Nanobody substitutions against cytochrome c

The target was cytochrome c from Pseudomonadota, possibly a single domain of it: MALGALAAQALSSQAHADPAAGRKLVEEVCQQCHGLDGLALEADAPNLAGQNRSYLARQLWAFRAGERQDPKMSPSAVGLSDQDIIDVAEWYSSIDIAVKSPQ

The starting nanobody, numbered sequentially rather than by an antibody scheme, was: QVQLVETGGGLVQPGGSLRLSCTASGFTSNYKLKTWYRQAPGKQRELVAVIIGSRGSTNYTDSVRGRFTISRDNTKNMVYLQMNSLKPEDTAVYYCNVGSSDSWGQGTQVTVSS

A model of the two together, with the target as the first chain:
């Protein structure tokens, strides 16, 4: 039955990212490992600065659902609401990066 | 360094209640992920409950949902776990944690036995 899926898509399409709320949550929960600026502070944490918004959100949903598991990210994600995920993904994806080739 | 002290465990009959407390010292108040874990003999430590962010969103493992309630007092660096309708399968040592810290306290034993 597709009725629940249609309702979820309609609610999702009305969600609006709030970068200020995202920043606050990043400061409280994420920056210890990933940095406020998305430059990782832990060797086993990835940089997040400028990563694609939909990729970040999908990974957080996957951690929360238990589809992707990690001893550090799984407990961090399971308490996040859909709005929290949208807001954090907006914060990190909105960071401007400049790329310099290795040579 | 973070130091964690869990208290409030004990022996109770099935259907009983206990309230666990956790004090954290050396912890800055800005970090707002707090968790309870438990470990039964011969089993891996498992996540029980989380409370996250300034607004205090919570989540629970399925086996305790509706029976356990995590709460906190950020001004006192306290974390609590109210455990109602206890079952023998809840028997374990309970640990609190502040995020993904590698620091662990001694835990507090909860034994549910008829």
């Amino acid at each position: 039955m597709a009725l629940g899926a249609l309702a979820a898509q309609a609610l999702s399409s009305q969600a609006h990212a709030d970068p200020a709320a995202g920043r606050k949550l990043v400061e409280e929960v994420c920056q210890q490992c990933h940095g406020l600026d998305g430059l990782a502070l832990e060797a086993d944490a990835p940089n997040l600065a400028g990563q694609n918004r939909s990729y970040l959100a999908r990974q957080l949903w996957a951690f929360r659902a238990g589809e992707r598991q990690d001893p550090k990210m799984s407990p961090s994600a399971v308490g996040l609401s859909d709005q929290d995920i949208i807001d954090v993904a907006e914060w990190y994806s909105s960071i401007d990066i400049a790329v310099k080739s290795p040579q | 360094q973070v130091q964690l002290v869990e208290t409030g465990g004990g022996l109770v009959q099935p259907g009983g209640s206990l309230r666990l407390s956790c004090t954290a010292s050396g912890f800055t108040s800005n970090y707002k992920l707090k968790t309870w874990y438990r470990q039964a003999p011969g089993k891996q430590r498992e996540l029980v409950a989380v409370i996250i962010g300034s607004r205090g969103s919570t989540n629970y493992t399925d086996s305790v949902r509706g029976r356990f309630t995590i709460s906190r007092d950020n001004t006192k660096n306290m974390v609590y776990l109210q455990m109602n309708s206890l079952k023998p399968e809840d028997t374990a040592v309970y640990y609190c944690n502040v995020g993904s810290s590698d620091s662990w306290g001694q835990g507090t034993q909860v034994t549910v036995s008829s």

All structures and effects described here were computed, and none was measured.

The first design changed the binder's tyrosine 31 to lysine in CDR1 and arginine 55 to glycine in CDR2. Tyr31 had rested against target Val29 and Gln32, and Arg55 had formed a salt bridge with target Asp84. Against the starting reference, the result was a large predicted loss. The binder could not be placed reliably, perhaps because it had given up both ring packing and a charge pair.

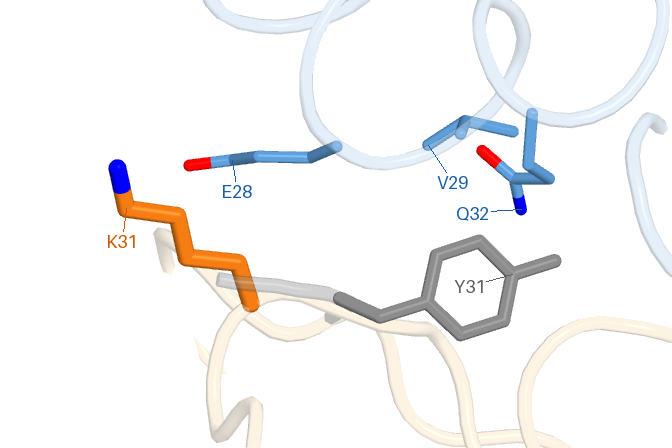
Tyrosine 31 to lysine near target Glu28, Val29 and Gln32, with the old side chain gray, the new one orange and target residues blue. Dashes in these pictures mark polar contacts in a single prediction; the discussion ignores those that don't recur across predictions.

The next design changed only isoleucine 52 to threonine. This CDR2 residue had lain against target Val29, Ser76, Gly79 and Leu80. The substitution was computed to be strongly unfavorable, leaving no dependable model of the complex. Threonine is also branched but is smaller and polar, so this largely nonpolar patch probably needed isoleucine's hydrocarbon bulk.

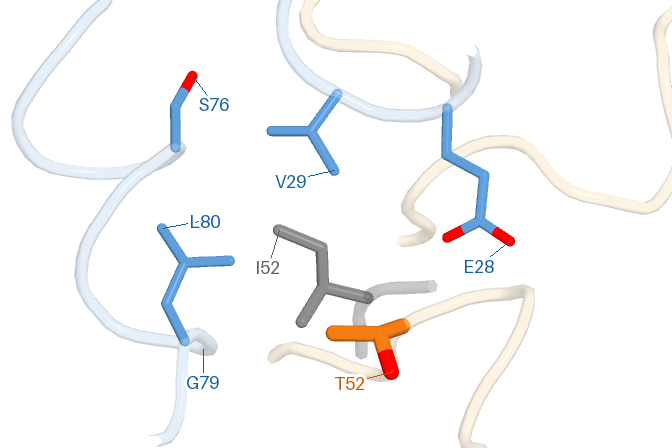
Isoleucine 52 to threonine beside target Val29, Ser76, Gly79 and Leu80.

Glycine 53 to glutamate in CDR2 was paired with serine 100 to leucine in CDR3. Gly53 had grazed target Leu25, Glu28 and Val29, while Ser100 had leaned on target Lys72. A predicted gain made this the reference. Leu100 reached target Pro75 as well as Lys72, whereas Glu53 found no lasting partner and binder Ser54 lost its backbone hydrogen bond to target Glu28. Leucine's fit against the proline ring and lysine's hydrocarbon stem was a plausible cause, though it was not tested separately.

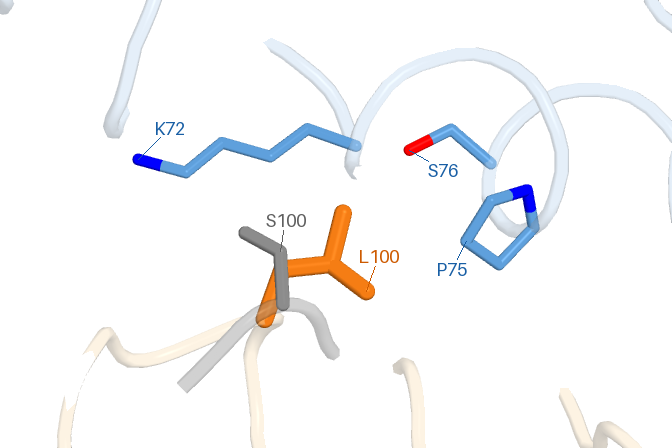
Serine 100 to leucine with target Lys72, Pro75 and Ser76.

Isoleucine 52 to threonine was then combined with serine 54 to tyrosine. In the reference, Ile52 contacted target Val29 and Gly79, and Ser54 hydrogen-bonded to target Glu28. The pair brought a large predicted loss and no trustworthy binding orientation. Thr52 had done the same alone, so little could be concluded about Tyr54.

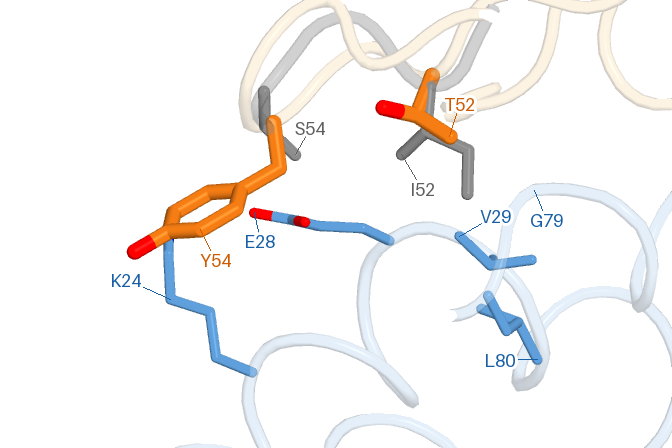
Serine 54 to tyrosine and isoleucine 52 to threonine, overlaid on the earlier pose, near target Lys24, Glu28, Val29 and Gly79.

Another design took serine 29 to alanine in CDR1 and arginine 55 to leucine. Ser29 had only brushed target Gln32, and Arg55 still paired with target Asp84. This was computed to be unfavorable. Ala29 had no consistent contact, and Leu55 settled against target Leu25. The new nonpolar contact apparently did not repay the missing salt bridge.

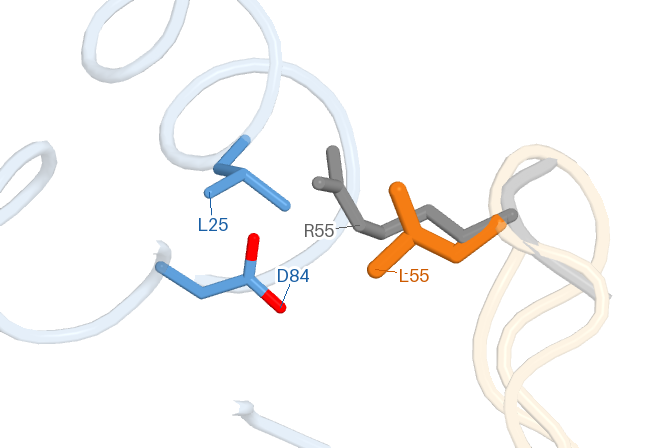
Arginine 55 to leucine with target Leu25 and Asp84.

Tyrosine 31 to arginine, made alone, replaced the ring that lay on target Val29 and Gln32. It gave a predicted gain and was carried forward. Arg31 made only glancing contact with target Glu28 and Gln32, while binder Leu33 picked up target Ser76. These contacts did not clearly explain the gain. A positive charge may have suited the nearby glutamate, although lysine here had fared badly when accompanied by Gly55.

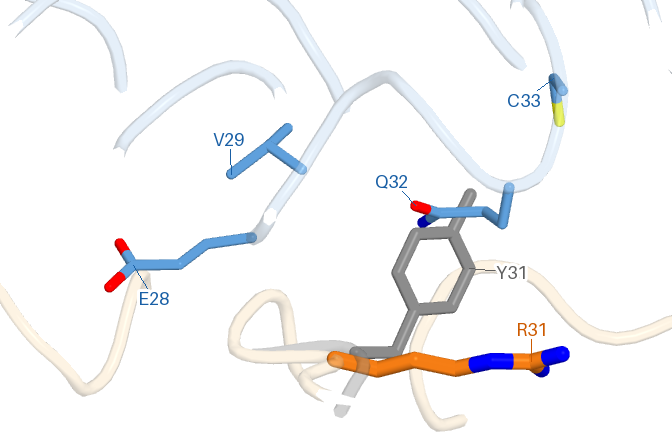
Tyrosine 31 to arginine near target Glu28, Val29 and Gln32.

Serine 57 to arginine and asparagine 59 to tyrosine came next, both in CDR2. Ser57 had hydrogen-bonded to the backbone of target Gly79, and Asn59 to that of target Val78, against which it also packed. The combination was computed to be favorable and became the reference. Arg57 hydrogen-bonded to target Ser81 and formed a salt bridge with Asp84, while Tyr59 lay against target Val78. The backbones of binder Glu53 and Ser54 gained hydrogen bonds to target Glu28 as binder Lys32 lost its own, and binder Leu33 and Val50 shed some packing. Arginine's reach and charge, with an aromatic face on valine, may have outweighed the lost contacts.

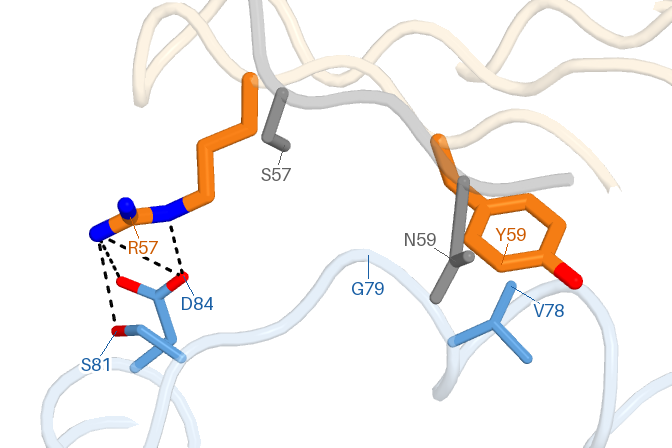
Serine 57 to arginine and asparagine 59 to tyrosine with target Val78, Gly79, Ser81 and Asp84.

Asparagine 30 to glycine in CDR1 accompanied a reversion, arginine 57 to serine. Asn30 had skimmed target Gln31 and Gln32, and Arg57 had engaged target Ser81 and Asp84. A predicted loss followed. Gly30 lightly touched target Glu27, Glu28 and Gln32, Ser57 just reached target Gly79, and the backbone bonds from binder residues 53 and 54 to target Glu28 disappeared. This suggested that Arg57 mattered, though glycine's flexibility could also have contributed.

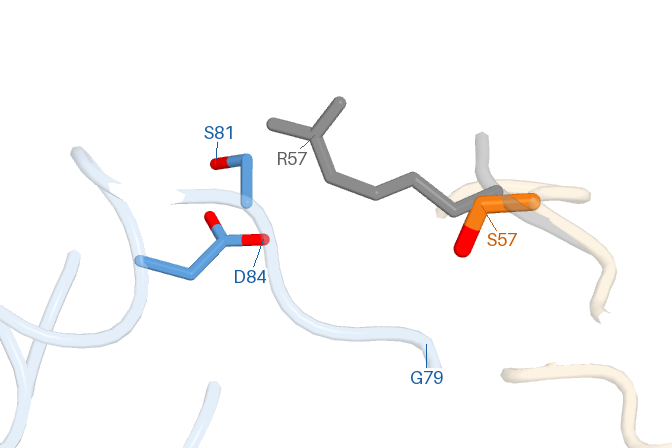
Arginine 57 to serine near target Gly79, Ser81 and Asp84.

The following design changed leucine 33 to threonine in CDR1 and tyrosine 59 to isoleucine. Leu33 had sat against target Val29, and Tyr59 against target Val78. The pair was computed to be highly unfavorable, and the binder's position became uncertain. Shrinking both side chains probably left the valines poorly covered.

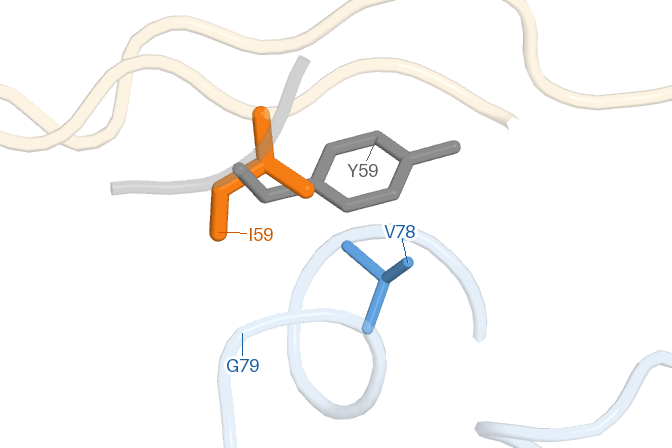
Tyrosine 59 to isoleucine beside target Val78 and Gly79.

Valine 50 to tyrosine in CDR2 was tried with glycine 99 to tyrosine in CDR3. Val50 had been in faint contact with target Pro75 and Val78, and Gly99 with target Gln32. The predicted loss was large, with no credible arrangement of the two proteins. Light contact need not mean spare room, and either ring may have crowded the interface.

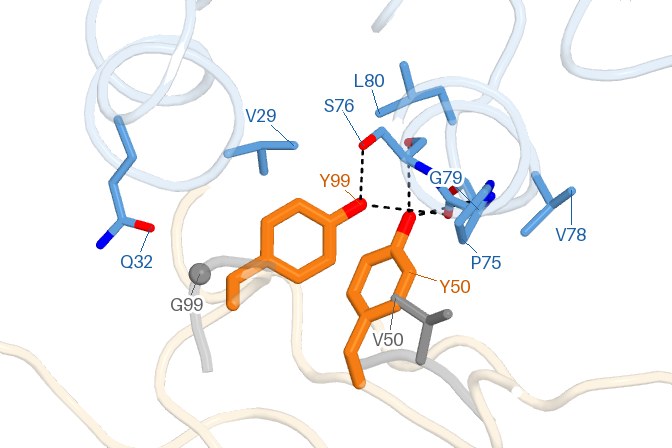
Glycine 99 to tyrosine and valine 50 to tyrosine near target Val29, Gln32, Pro75 and Val78.

Lysine 32 to histidine in CDR1 was joined to tyrosine 59 to isoleucine. Lys32 had lain along target Glu28, and Tyr59 on target Val78. This design was computed to be very unfavorable. The binder shifted, with Ile59 still on Val78 but His32 scarcely reaching Glu28. Binder Asn30 gained contacts with target Gln32, and Leu33 with target Pro75, but Ile52 left target Val29 and Gly79, and Glu53 lost its backbone bond. Both designs containing Ile59 had suffered, hinting that nonpolar character alone was insufficient there.

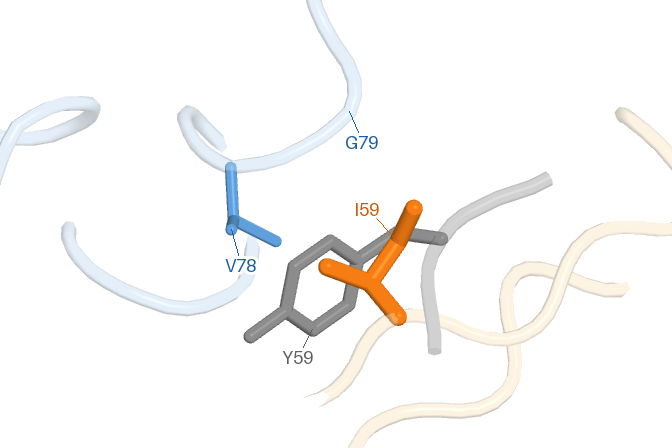
Tyrosine 59 to isoleucine with target Val78 and Gly79.

Arginine 31 to serine and arginine 57 to methionine removed two positive charges from the binder. Arg31 had grazed target Gln32, while Arg57 had bonded to target Ser81 and Asp84. The outcome was a predicted loss. Ser31 hydrogen-bonded to the backbone of target Glu28, and Met57 rested on target Gly79. CDR1 gained further contacts, but binder Ile52 left Gly79, and residues 53 and 54 again lost their backbone bonds to Glu28. Methionine's length apparently could not replace arginine's charged tip, though Ser31 might have shared the cost.

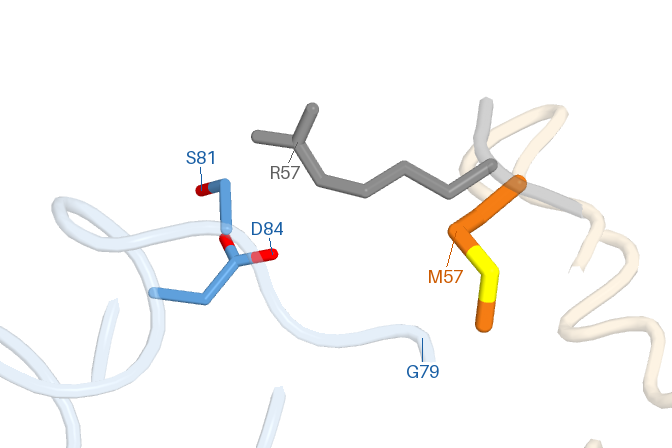
Arginine 57 to methionine near target Gly79, Ser81 and Asp84.

In CDR3, leucine 100 to histidine was combined with aspartate 102 to glycine. Leu100 had packed against target Lys72, and Asp102 had formed a salt bridge with that lysine while sitting near the like-charged target Glu42. A large loss was predicted. His100 packed against target Lys72 and Pro75 and hydrogen-bonded to Ser76 and the Lys72 backbone, but Gly102 held no contact, and the backbone bonds of binder residues 53 and 54 vanished. The salt bridge may have been worth more than the added hydrogen bonds and any relief from repulsion.

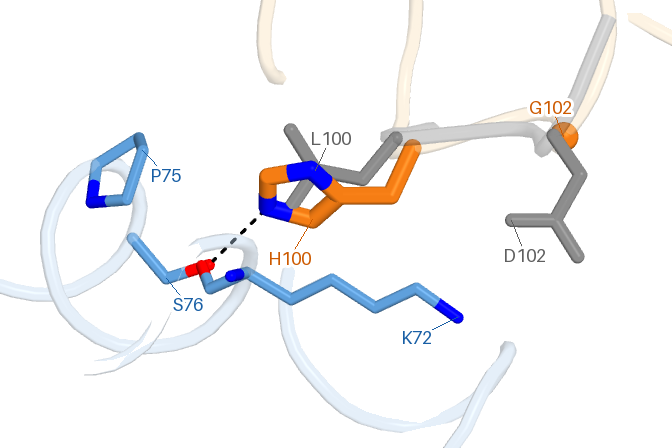
Leucine 100 to histidine and aspartate 102 to glycine with target Lys72, Pro75 and Ser76.

Valine 50 to tyrosine was also paired with tyrosine 59 to proline. Val50 had brushed target Pro75 and Val78, and Tyr59 had covered Val78. The design was computed to be strongly unfavorable, and no convincing complex emerged. Crowding by Tyr50 was again possible, and proline, lacking a backbone NH, could have disturbed the strand around position 59.

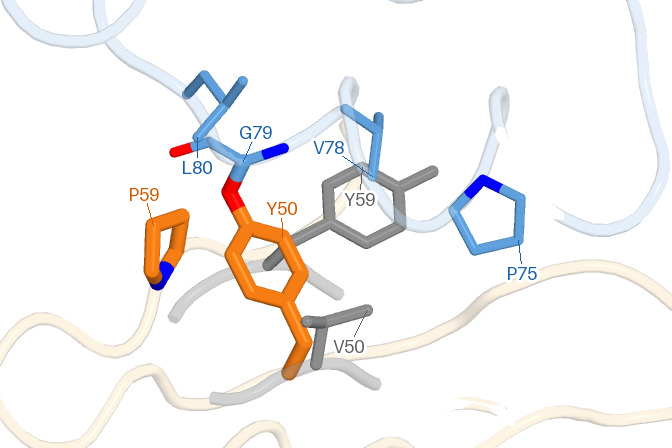
Valine 50 to tyrosine and tyrosine 59 to proline near target Pro75, Val78 and Gly79.

Asparagine 30 to tyrosine was made alongside serine 54 to tryptophan. Asn30 had lightly touched target Gln31 and Gln32, and Ser54 had hydrogen-bonded to target Glu28 through both backbone and side chain. The result, a predicted gain, became the reference. Tyr30 made no persistent contact, but Trp54 kept the backbone bond and spread across Ala21, Lys24 and Leu25 on a target helix. Binder Lys32 moved from target Glu28 to Gln32, while Ile52 lost target Gly79 and Arg55 lost target Leu25. Burial of helix surface by the broad indole was the likeliest explanation.

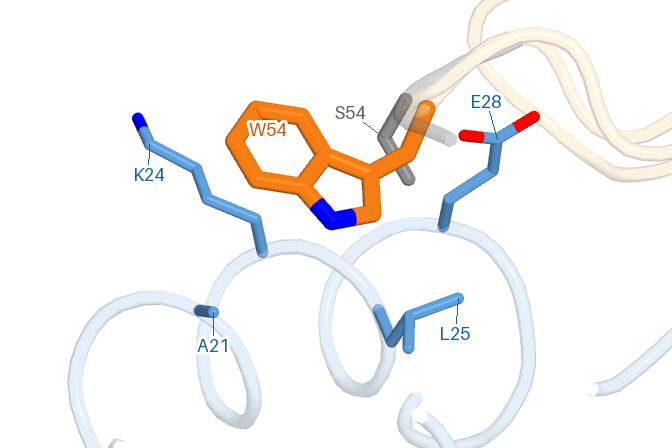
Serine 54 to tryptophan with target Ala21, Lys24, Leu25 and Glu28.

Glutamate 53 to arginine was tried with tryptophan 54 to tyrosine. Both old residues had backbone bonds to target Glu28, and Trp54 also covered target Ala21, Lys24 and Leu25. The predicted loss was large, and the binder's placement was unresolved. The smaller ring may have covered the helix less well, or the charge reversal may have unsettled an already arginine-rich loop.

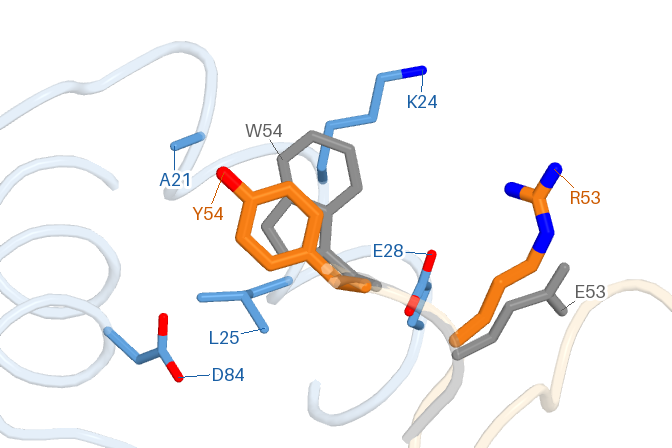
Tryptophan 54 to tyrosine and glutamate 53 to arginine near target Ala21, Lys24, Leu25, Glu28 and Asp84.

The best design overall carried Tyr30, Arg31, Glu53, Trp54, Arg57, Tyr59 and Leu100. It showed a large predicted gain over the start and a confidently modelled interface.

Its sequence was: QVQLVETGGGLVQPGGSLRLSCTASGFTSYRKLKTWYRQAPGKQRELVAVIIEWRGRTYYTDSVRGRFTISRDNTKNMVYLQMNSLKPEDTAVYYCNVGLSDSWGQGTQVTVSS

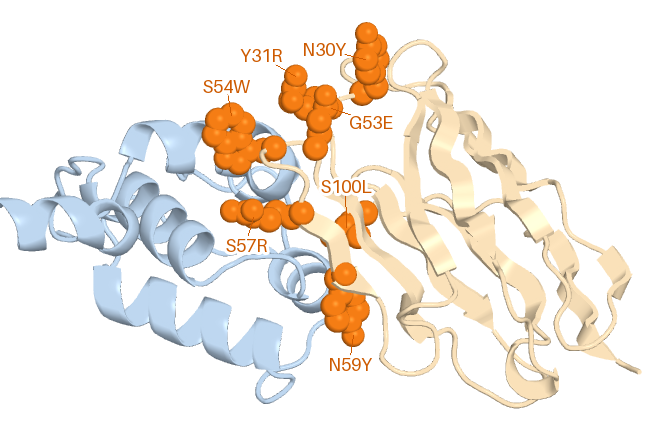
The final complex, with the target pale blue, the binder pale orange and side chains differing from the start as orange spheres.

The predictions favored nonpolar packing flanked by salt bridges. In CDR2, they favored isoleucine at 52 against target Glu28 and Val29, tryptophan at 54 across target Ala21, Lys24 and Leu25, and tyrosine at 59 on target Val78. The backbones of binder residues 53 and 54 bonded to target Glu28, and Arg57 answered the charge of target Asp84. In CDR3, leucine at 100 suited target Lys72 and Pro75, with aspartate at 102 pairing with the lysine. Binder Arg31 and Lys32 lay against target Glu28 and Gln32 respectively, and framework Leu47 met target Pro75.

The clearest substitution to avoid was threonine at 52. The predictions also disfavored tyrosine at 50, isoleucine or proline at 59, and giving up the salt bridge to target Asp84 or Lys72. Those warnings were less certain, because only the Thr52 loss and the Arg31 gain came from single substitutions.